# Fitting a Nanobody to a STAS/SEC14 Domain

A protein surface that mixes charged and nonpolar side chains poses a double problem. A binder must cover the nonpolar groups closely enough to displace water, yet leave each charge with either solvent or a partner. The site considered here, on a STAS/SEC14 domain-containing protein from an Acidobacteriota bacterium, presents such a mixture, mostly on loops and helices.

Target sequence: MPTDFIKKHECGQQWTALERPDICRLTLQGKVTLEECRQINQAHLEYARDVPYFFYLIDLTSLEDLPPAVRKEASETVKLLPLRGTAVKNAPLRAKVLARLLLTASNLFRRGPEANPLVFVETEEEALAWYEKRRQQIGGEAAA

The binder is a 112-residue nanobody, whose three variable loops (CDR1, CDR2 and CDR3) are supported by a framework.

Starting sequence: EVQLVESGGGLVQAGGSLRLSCVASGITLEKTMMAWYRQPPGNERDWVATIWRSWTSYADSVKGRFTVSRDNAKNTLYLQMNSLEPEDTATYYCWDGNNRIWGQGTLVTVSS

Structure prediction before any mutation:
């Protein structure tokens, strides 16, 4: 898979990037600090000015802790982002529960092509195949 | 008002090439996320390729055979299709992702 990035940000031990015009990659590891979270949020808001939508590709393999204050700020920012699908790679059970909780609120008022559905994958290839299906739904408003 | 007009479709033999065009008005392609989709006869519309600025992305089924590009001076989006296969038979549409506007489509038929 290509590793070229449109925009890449390293935020302490975390990193995020916009790639393939419409995929925002996010890798979280260890204990995420509030400062790291704010840098990530600012980067994602910047990406949102550049493209009409994007997908999340999130790697939580090495995440140890996401403190309550971090979860609150992340959740608030996610609501503002033009997300149309979230794939979480290699999430342990604990991280899966957390991802579901964080993303449930972002979907309360979004349906169909505008929704940000959540899937869990083991490989990046699985996520990419799923985004192809999502692109069909997003572009194919004819189904709605 | 945004308008997208596709052209360049037609009948071609397998292994052949075609270049599709999508002329845009009411938007500036350089600042717009654009895509090509295709709808095979009797099937759902499939994503083919996306272009934004200098970055491109392709569906697995066309990677290496199709190239999306843009001429900013002519405000025209292109899809170069090489090594065409009968499975590429479809109506091809350009799509403005920012305004969610479709063109009318151009039919490509690839014969054996």
């Amino acid at each position: 898979m290509p590793t070229d990035f449109i925009k890449k940000h390293e935020c302490g031990q975390q990193w995020t990037a916009l790639e393939r015009p419409d995929i925002c990659r996010l890798t979280l590891q260890g204990k995420v600090t509030l400062e790291e979270c704010r840098q990530i949020n600012q980067a994602h808001l910047e990406y949102a000015r550049d493209v009409p939508y994007f997908f999340y590709l999130i790697d939580l393999t090495s995440l140890e802790d996401l403190p309550p204050a971090v979860r609150k700020e992340a959740s608030e920012t996610v609501k503002l982002l033009p997300l149309r699908g979230t794939a979480v790679k290699n999430a342990p059970l604990r991280a899966k529960v957390l991802a579901r909780l964080l993303l449930t609120a972002s979907n309360l008022f979004r349906r169909g092509p505008e929704a940000n559905p959540l899937v869990f994958v083991e490989t990046e290839e699985e996520a990419l195949a799923w985004y192809e299906k999502r692109r069909q739904q997003i572009g194919g408003e004819a189904a709605a | 008002e945004v308008q997208l007009v596709e052209s360049g479709g037609g009948l071609v033999q397998a292994g052949g090439s075609l270049r599709l065009s999508c002329v845009a008005s009411g938007i500036t392609l350089e600042k717009t996320m654009m895509a090509w989709y295709r709808q095979p006869p009797g099937n759902e519309r499939d994503w083919v390729a996306t272009i934004w600025r200098s970055w491109t992305s392709y569906a697995d089924s066309v990677k290496g055979r199709f190239t999306v590009s843009r001429d900013n001076a002519k405000n025209t989006l292109y899809l170069q299709m090489n090594s065409l296969e009968p499975e590429d038979t479809a109506t091809y549409y350009c799509w403005d992702g920012n305004n969610r506007i479709w063109g009318q489509g151009t039919l490509v038929t690839v014969s054996s």

Residues are numbered sequentially along each chain, without an antibody numbering scheme. All structures and binding outcomes here are computed, not measured. Each mutant is made from the current lead, the best design so far, and compared with it. The first lead is the starting nanobody, which cannot be placed reliably on the target.

## 1. W55R + A59I

The binder's Trp55 and Ala59, both in CDR2, have no assignable contacts. With W55R + A59I, predicted binding weakens. The mutant trades an aromatic ring for a positive charge and enlarges a small side chain, but its placement is also uncertain, so neither mutation can be singled out.

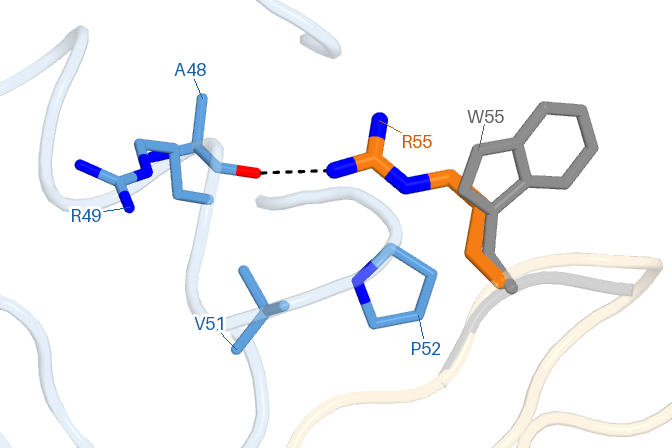
W55R with the old binder overlaid on the new pose, showing the old side chain in gray, the new in orange, and target Ala48, Arg49, Val51 and Pro52 in blue. Only one of the repeated predictions is pictured each time, with dashes for its possible hydrogen bonds; the text counts only contacts that most of the models share.

## 2. W52Y + A59Y

Tyrosines replace Trp52 and Ala59 in CDR2, where the original partners are unknown. If W52Y + A59Y is introduced, binding is predicted to suffer. One side chain shrinks while the other grows, and no dependable structure emerges to show which matters.

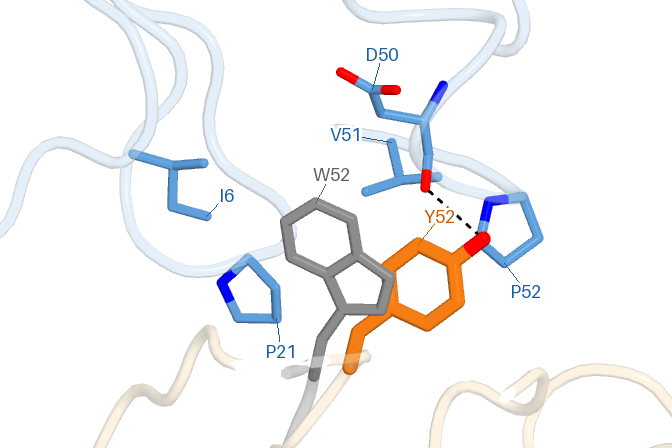
W52Y beside target Ile6, Pro21, Asp50, Val51 and Pro52.

## 3. T50R

Thr50, a small CDR2 residue with no established contact, becomes a long, charged arginine. In comparison to the current lead, the binder carrying T50R shows a loss of predicted affinity. Either bulk or charge could be responsible, but the complex remains too uncertain to tell.

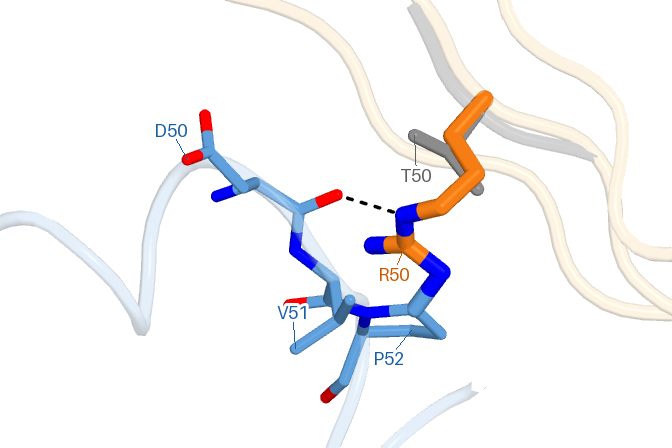
T50R near target Asp50, Val51 and Pro52, with the old binder overlaid on the new pose.

## 4. R100Y

This mutation replaces Arg100 of CDR3, whose partners are undefined, with a neutral aromatic residue. For R100Y, modelled binding deteriorates relative to the current lead. The nanobody still lacks a clear orientation, so contacts offer no explanation.

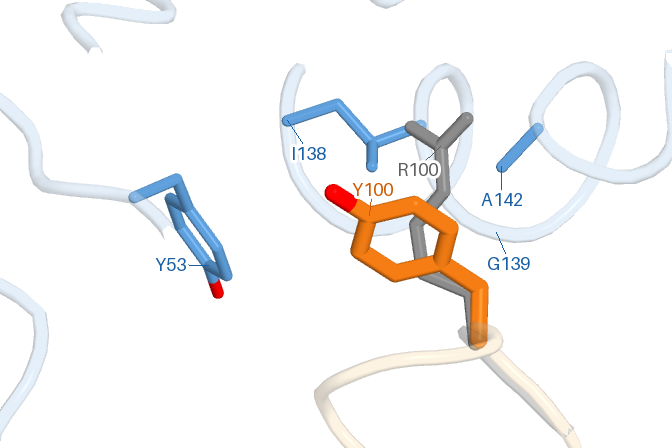
R100Y near target Tyr53, Ile138, Gly139 and Ala142, with the old binder overlaid on the new pose.

## 5. N98D

Asn98 in CDR3 likewise has no known partner, and aspartate preserves its shape while adding a negative charge. With N98D, predicted binding weakens. A carboxylate is costly to remove from water, although without a trustworthy complex that reason is conjecture.

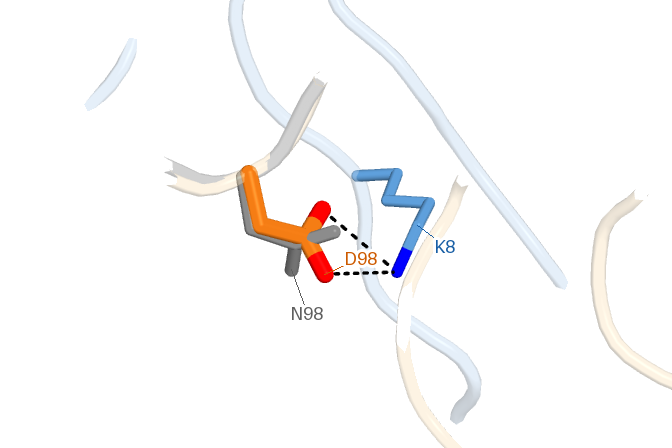
N98D near target Lys8, with the old binder overlaid on the new pose.

## 6. R53V

Arg53 in CDR2, also without assignable contacts, gives way to a short hydrophobic side chain. If R53V is introduced, the computed verdict is impaired binding. Both the placement and the cause remain unresolved, and the starting sequence is still the current lead.

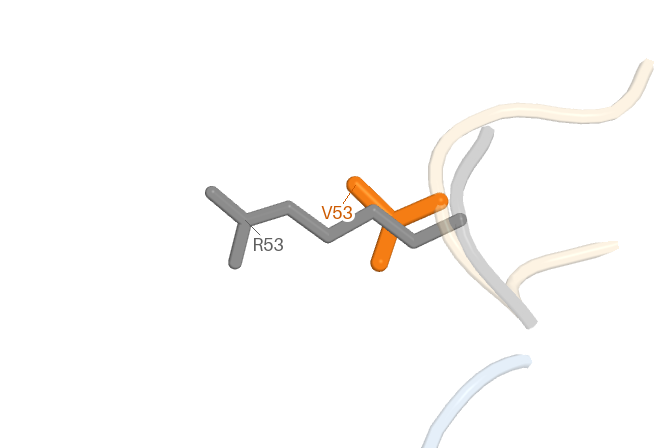
R53V with the old binder overlaid on the new pose and no target residue near enough to draw.

## 7. G97V

Gly97 in CDR3 has no side chain and no established contact. Compared with the current lead, the binder carrying G97V shows a large gain in predicted affinity. The complex is now well defined, with Val97 resting against target Pro52 and Tyr53.

Valine's branched hydrocarbon suits the nonpolar faces of these two rings. It also permits fewer backbone conformations than glycine, so it may steady the loop while providing an anchor. Because the mutation is made alone, the gain belongs to it. G97V is carried forward.

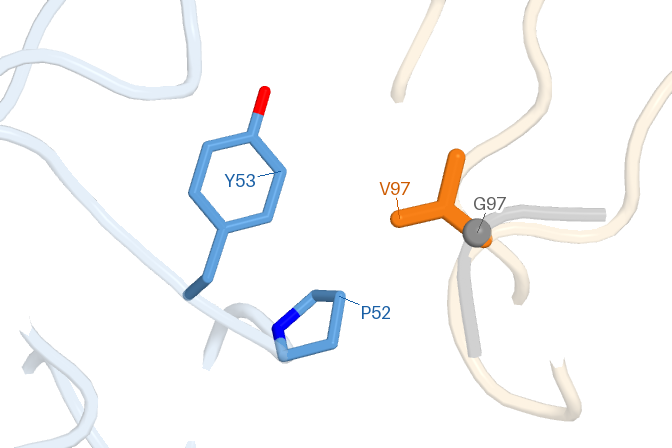
G97V beside target Pro52 and Tyr53.

## 8. A59V + R100E

The binder's Ala59 grazes target Glu132, while its Arg100 lies near another positive residue, target Arg84. For A59V + R100E, predicted binding deteriorates sharply relative to the current lead.

The nanobody adopts a different pose, in which Val59 has no lasting contact. Glu100 meets target Met1 and forms salt bridges with target Arg20 and Arg135, but also approaches the target's negative Glu132. The new ion pairs apparently fail to make up for the rearrangement, a reminder that reversing a charge need not be a local repair. Neither mutation is kept.

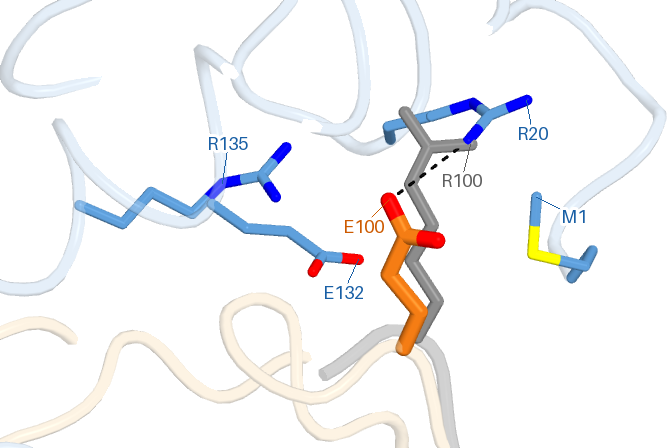
R100E among target Met1, Arg20, Glu132 and Arg135, with the old binder overlaid on the new pose.

## 9. W55F + S57T

In CDR2, Trp55 lies against target Asp4, Phe5, Ile6 and Pro21, and Ser57 brushes target Arg20, Pro21 and Arg135. With W55F + S57T, predicted binding improves.

Phe55 retains only the nonpolar Ile6 and Pro21, while Thr57 keeps serine's light contacts. The smaller ring may fit more easily, or threonine's branching may stiffen the local backbone, but the effects are not separated. Both mutations join G97V in the current lead.

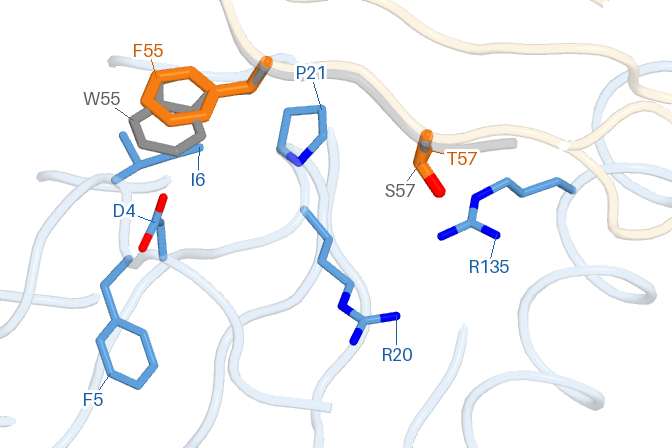
W55F + S57T with target Asp4, Phe5, Ile6, Arg20, Pro21 and Arg135.

## 10. Y58Q + V97L

Tyr58 in CDR2 makes no persistent contact, whereas Val97 in CDR3 covers target Pro52 and Tyr53. If Y58Q + V97L is introduced, binding is expected to stay about the same. Gln58 remains unengaged, and Leu97 keeps Tyr53 but loses Pro52. An aliphatic contact with the tyrosine may therefore be sufficient. The current lead is retained.

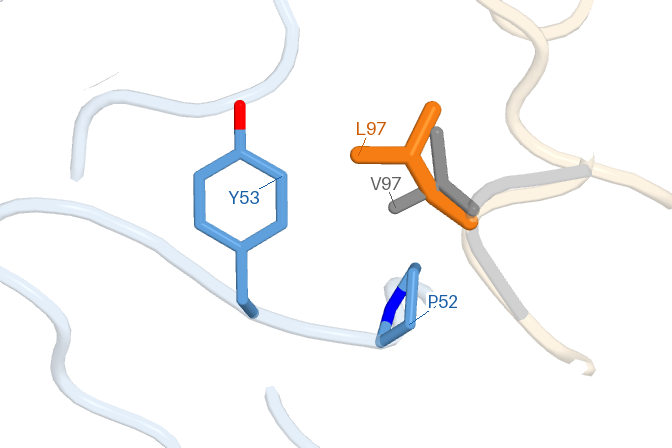
V97L beside target Pro52 and Tyr53.

## 11. M33F + R100Y

Met33 in CDR1 sits against target Pro21, Val51, Pro52 and Tyr53. The binder's Arg100, still near target Arg84, forms a salt bridge with target Glu114 in this lead. In comparison, the binder carrying M33F + R100Y gains predicted affinity.

Phe33 meets the same partners as methionine, and its rigid ring may fill that hydrophobic patch better. Tyr100 exchanges both charge interactions for contact with target Ala142. Elsewhere, binder Thr50 settles against target Pro21, and binder Asn98 loosens from target Pro52.

R100Y alone is unfavorable in mutant 4, but that background has no defined pose, so the gain here cannot be assigned to Phe33 by subtraction. Both mutations are carried forward.

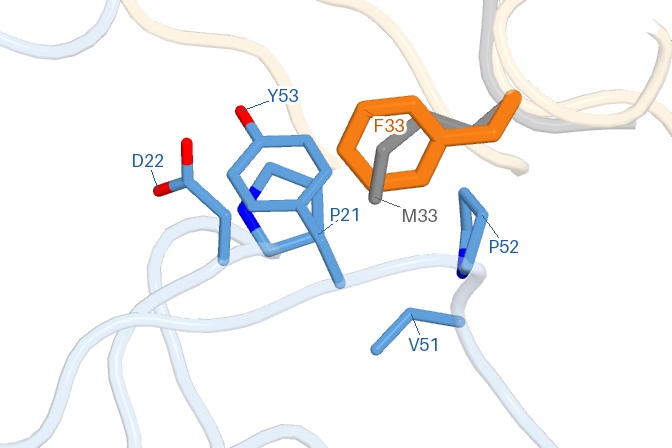
M33F with target Pro21, Asp22, Val51, Pro52 and Tyr53.

## 12. F55S + N98Y

The binder's Phe55 now rests on target Ile6, and its Asn98 only skims target Pro52. For F55S + N98Y, computed binding deteriorates greatly relative to the current lead. The nanobody can no longer be placed reliably. Serine may give up a useful nonpolar contact, tyrosine may crowd CDR3, or both. The pair is discarded.

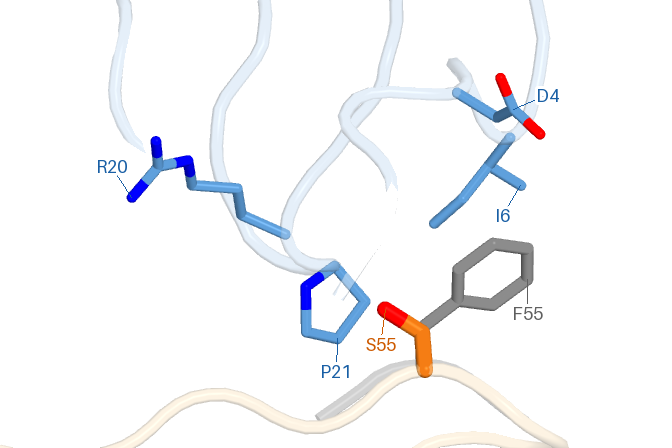
F55S near target Asp4, Ile6, Arg20 and Pro21, with the mutant overlaid on the earlier design's pose.

## 13. T57E + V97P

The binder's Thr57 leans on target Arg20, and its Val97 on target Pro52 and Tyr53. With T57E + V97P, predicted binding weakens severely.

Glu57 makes only glancing contact with target Arg20 and Arg135, forming no salt bridge despite their opposite charge. Pro97 keeps Pro52 but loses Tyr53, the reverse of the tolerated leucine. This suggests that Tyr53 is the more important partner, although proline's constrained backbone or the new glutamate could also explain the loss. Neither mutation is kept.

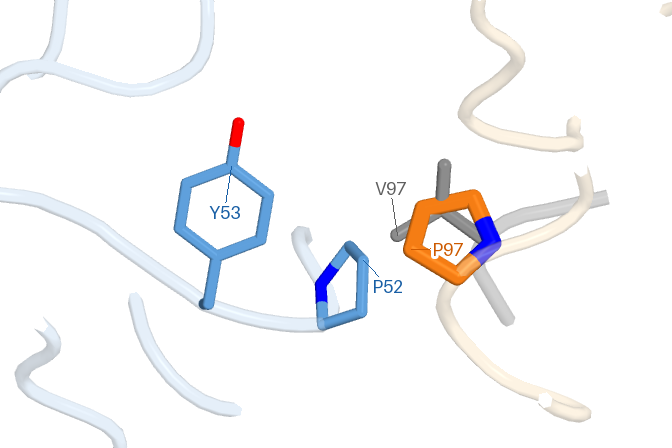
V97P beside target Pro52 and Tyr53.

## 14. F55V

Valine replaces the CDR2 ring that contacts target Ile6. If F55V is introduced, the prediction is essentially no change in binding. Val55 touches target Ile6, Arg20 and Pro21, and binder Asn98 regains its packing against target Pro52. Position 55 thus appears not to require an aromatic ring. With no clear gain, the current lead keeps Phe55.

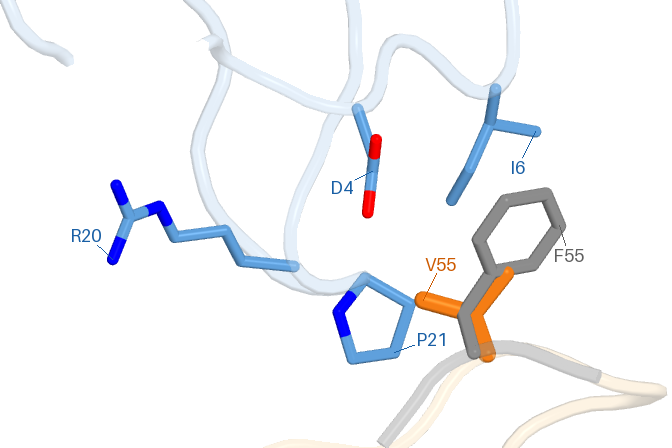
F55V with target Asp4, Ile6, Arg20 and Pro21.

## 15. F55L + T57V

Phe55 and Thr57 in CDR2 contact target Ile6 and Arg20, respectively. Compared with the current lead, the binder carrying F55L + T57V shows a large loss of predicted affinity.

Leu55 meets target Ile6, Arg20 and Pro21, Val57 meets target Arg20, Pro21 and Arg135, and framework Trp47 gains target Gln136. This broader packing does not explain the loss. Since Leu55 has the same partners as the tolerated Val55, suspicion falls on T57V, which replaces a hydroxyl with a methyl beside charged groups. That mutation is not tested alone, however. The pair is discarded.

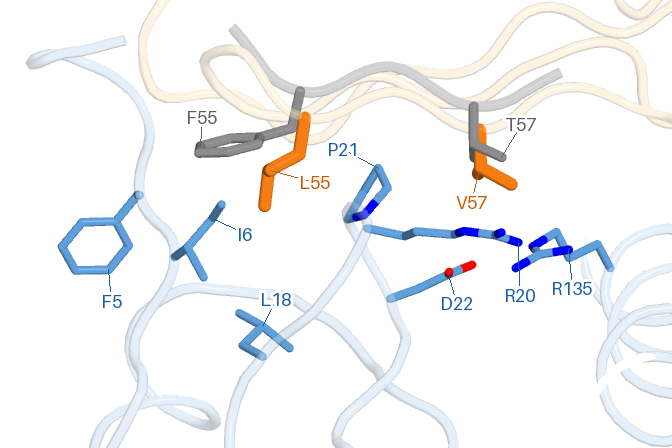
F55L + T57V with target Phe5, Ile6, Leu18, Arg20, Pro21, Asp22 and Arg135.

## 16. F33Y + N98I

The binder's Phe33 covers target Pro21, Val51, Pro52 and Tyr53, while its Asn98 just reaches Pro52. For F33Y + N98I, modelled binding deteriorates steeply relative to the current lead, and no dependable pose remains. Tyrosine may bury an unpaired hydroxyl in the hydrophobic patch. Alternatively, Asn98 may support the shape of CDR3, since every mutant that replaces it fares worse. Neither mutation is kept.

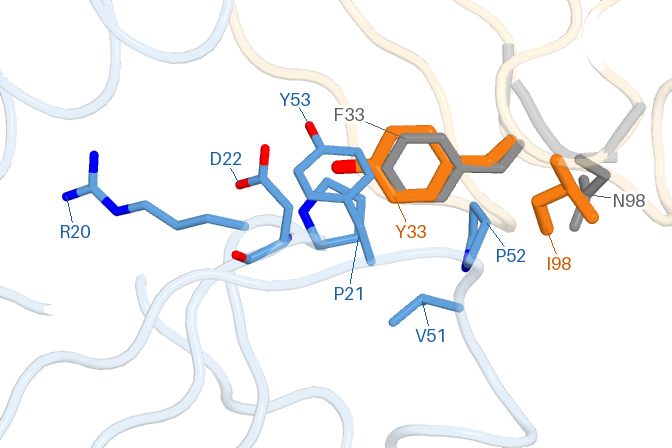
F33Y + N98I near target Arg20, Pro21, Asp22, Val51, Pro52 and Tyr53, with the mutant overlaid on the earlier design's pose.

## What the target asks of a binder

The best design is mutant 11, which carries M33F + W55F + S57T + G97V + R100Y. Its interface is modelled with confidence, and its predicted binding is far better than that of the starting nanobody.

Final sequence: EVQLVESGGGLVQAGGSLRLSCVASGITLEKTFMAWYRQPPGNERDWVATIWRSFTTYADSVKGRFTVSRDNAKNTLYLQMNSLEPEDTATYYCWDVNNYIWGQGTLVTVSS

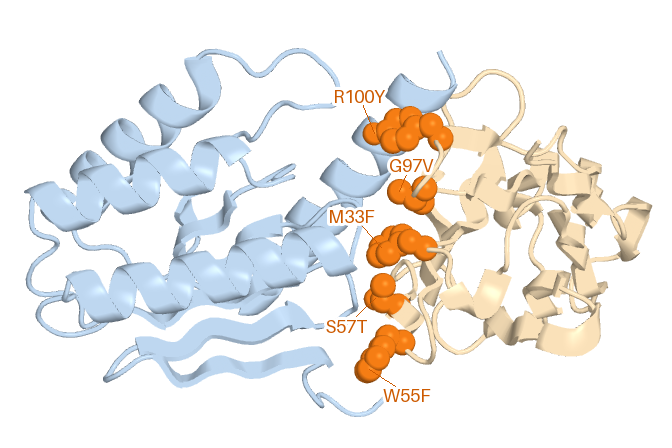
The whole final complex, with the target in pale blue, the binder in pale orange, and side chains that differ from the start as orange spheres.

The predictions favor nonpolar coverage of target Pro21, Val51, Pro52 and Tyr53. The clearest preference is for an aliphatic side chain at binder position 97 that reaches Tyr53, either valine or apparently leucine. Binder Phe33 spans the patch, with Thr50 on target Pro21 and Trp52 on target Ile6, Pro21, Asp50 and Val51. Nearby, phenylalanine or valine at binder position 55 covers Ile6, and a small, neutral, polar residue at 57 seems to suit target Arg20.

The target's C-terminal helix is held by framework and CDR3 residues, of which only position 100 is varied here. Binder Tyr37, Arg45, Trp47, Trp95, Tyr100 and Trp102 form a largely aromatic surface along target Glu132 to Ala143. Hydrogen bonds link binder Tyr37 to the backbone of target Arg135, binder Asp46 to target Gln136, and the backbone of binder Asp60 to target Glu132, despite their like charges.

The predictions disfavor glycine at binder position 97. With less certainty, because the mutations come in pairs, they also disfavor proline at 97, tyrosine at 33, serine or arginine at 55, glutamate or valine at 57, larger residues at 59, and glutamate at 100. They favor leaving Asn98 in place. Overall, they reward well-fitted hydrophobic side chains on the nonpolar patch more reliably than extra contacts or charge pairs around it.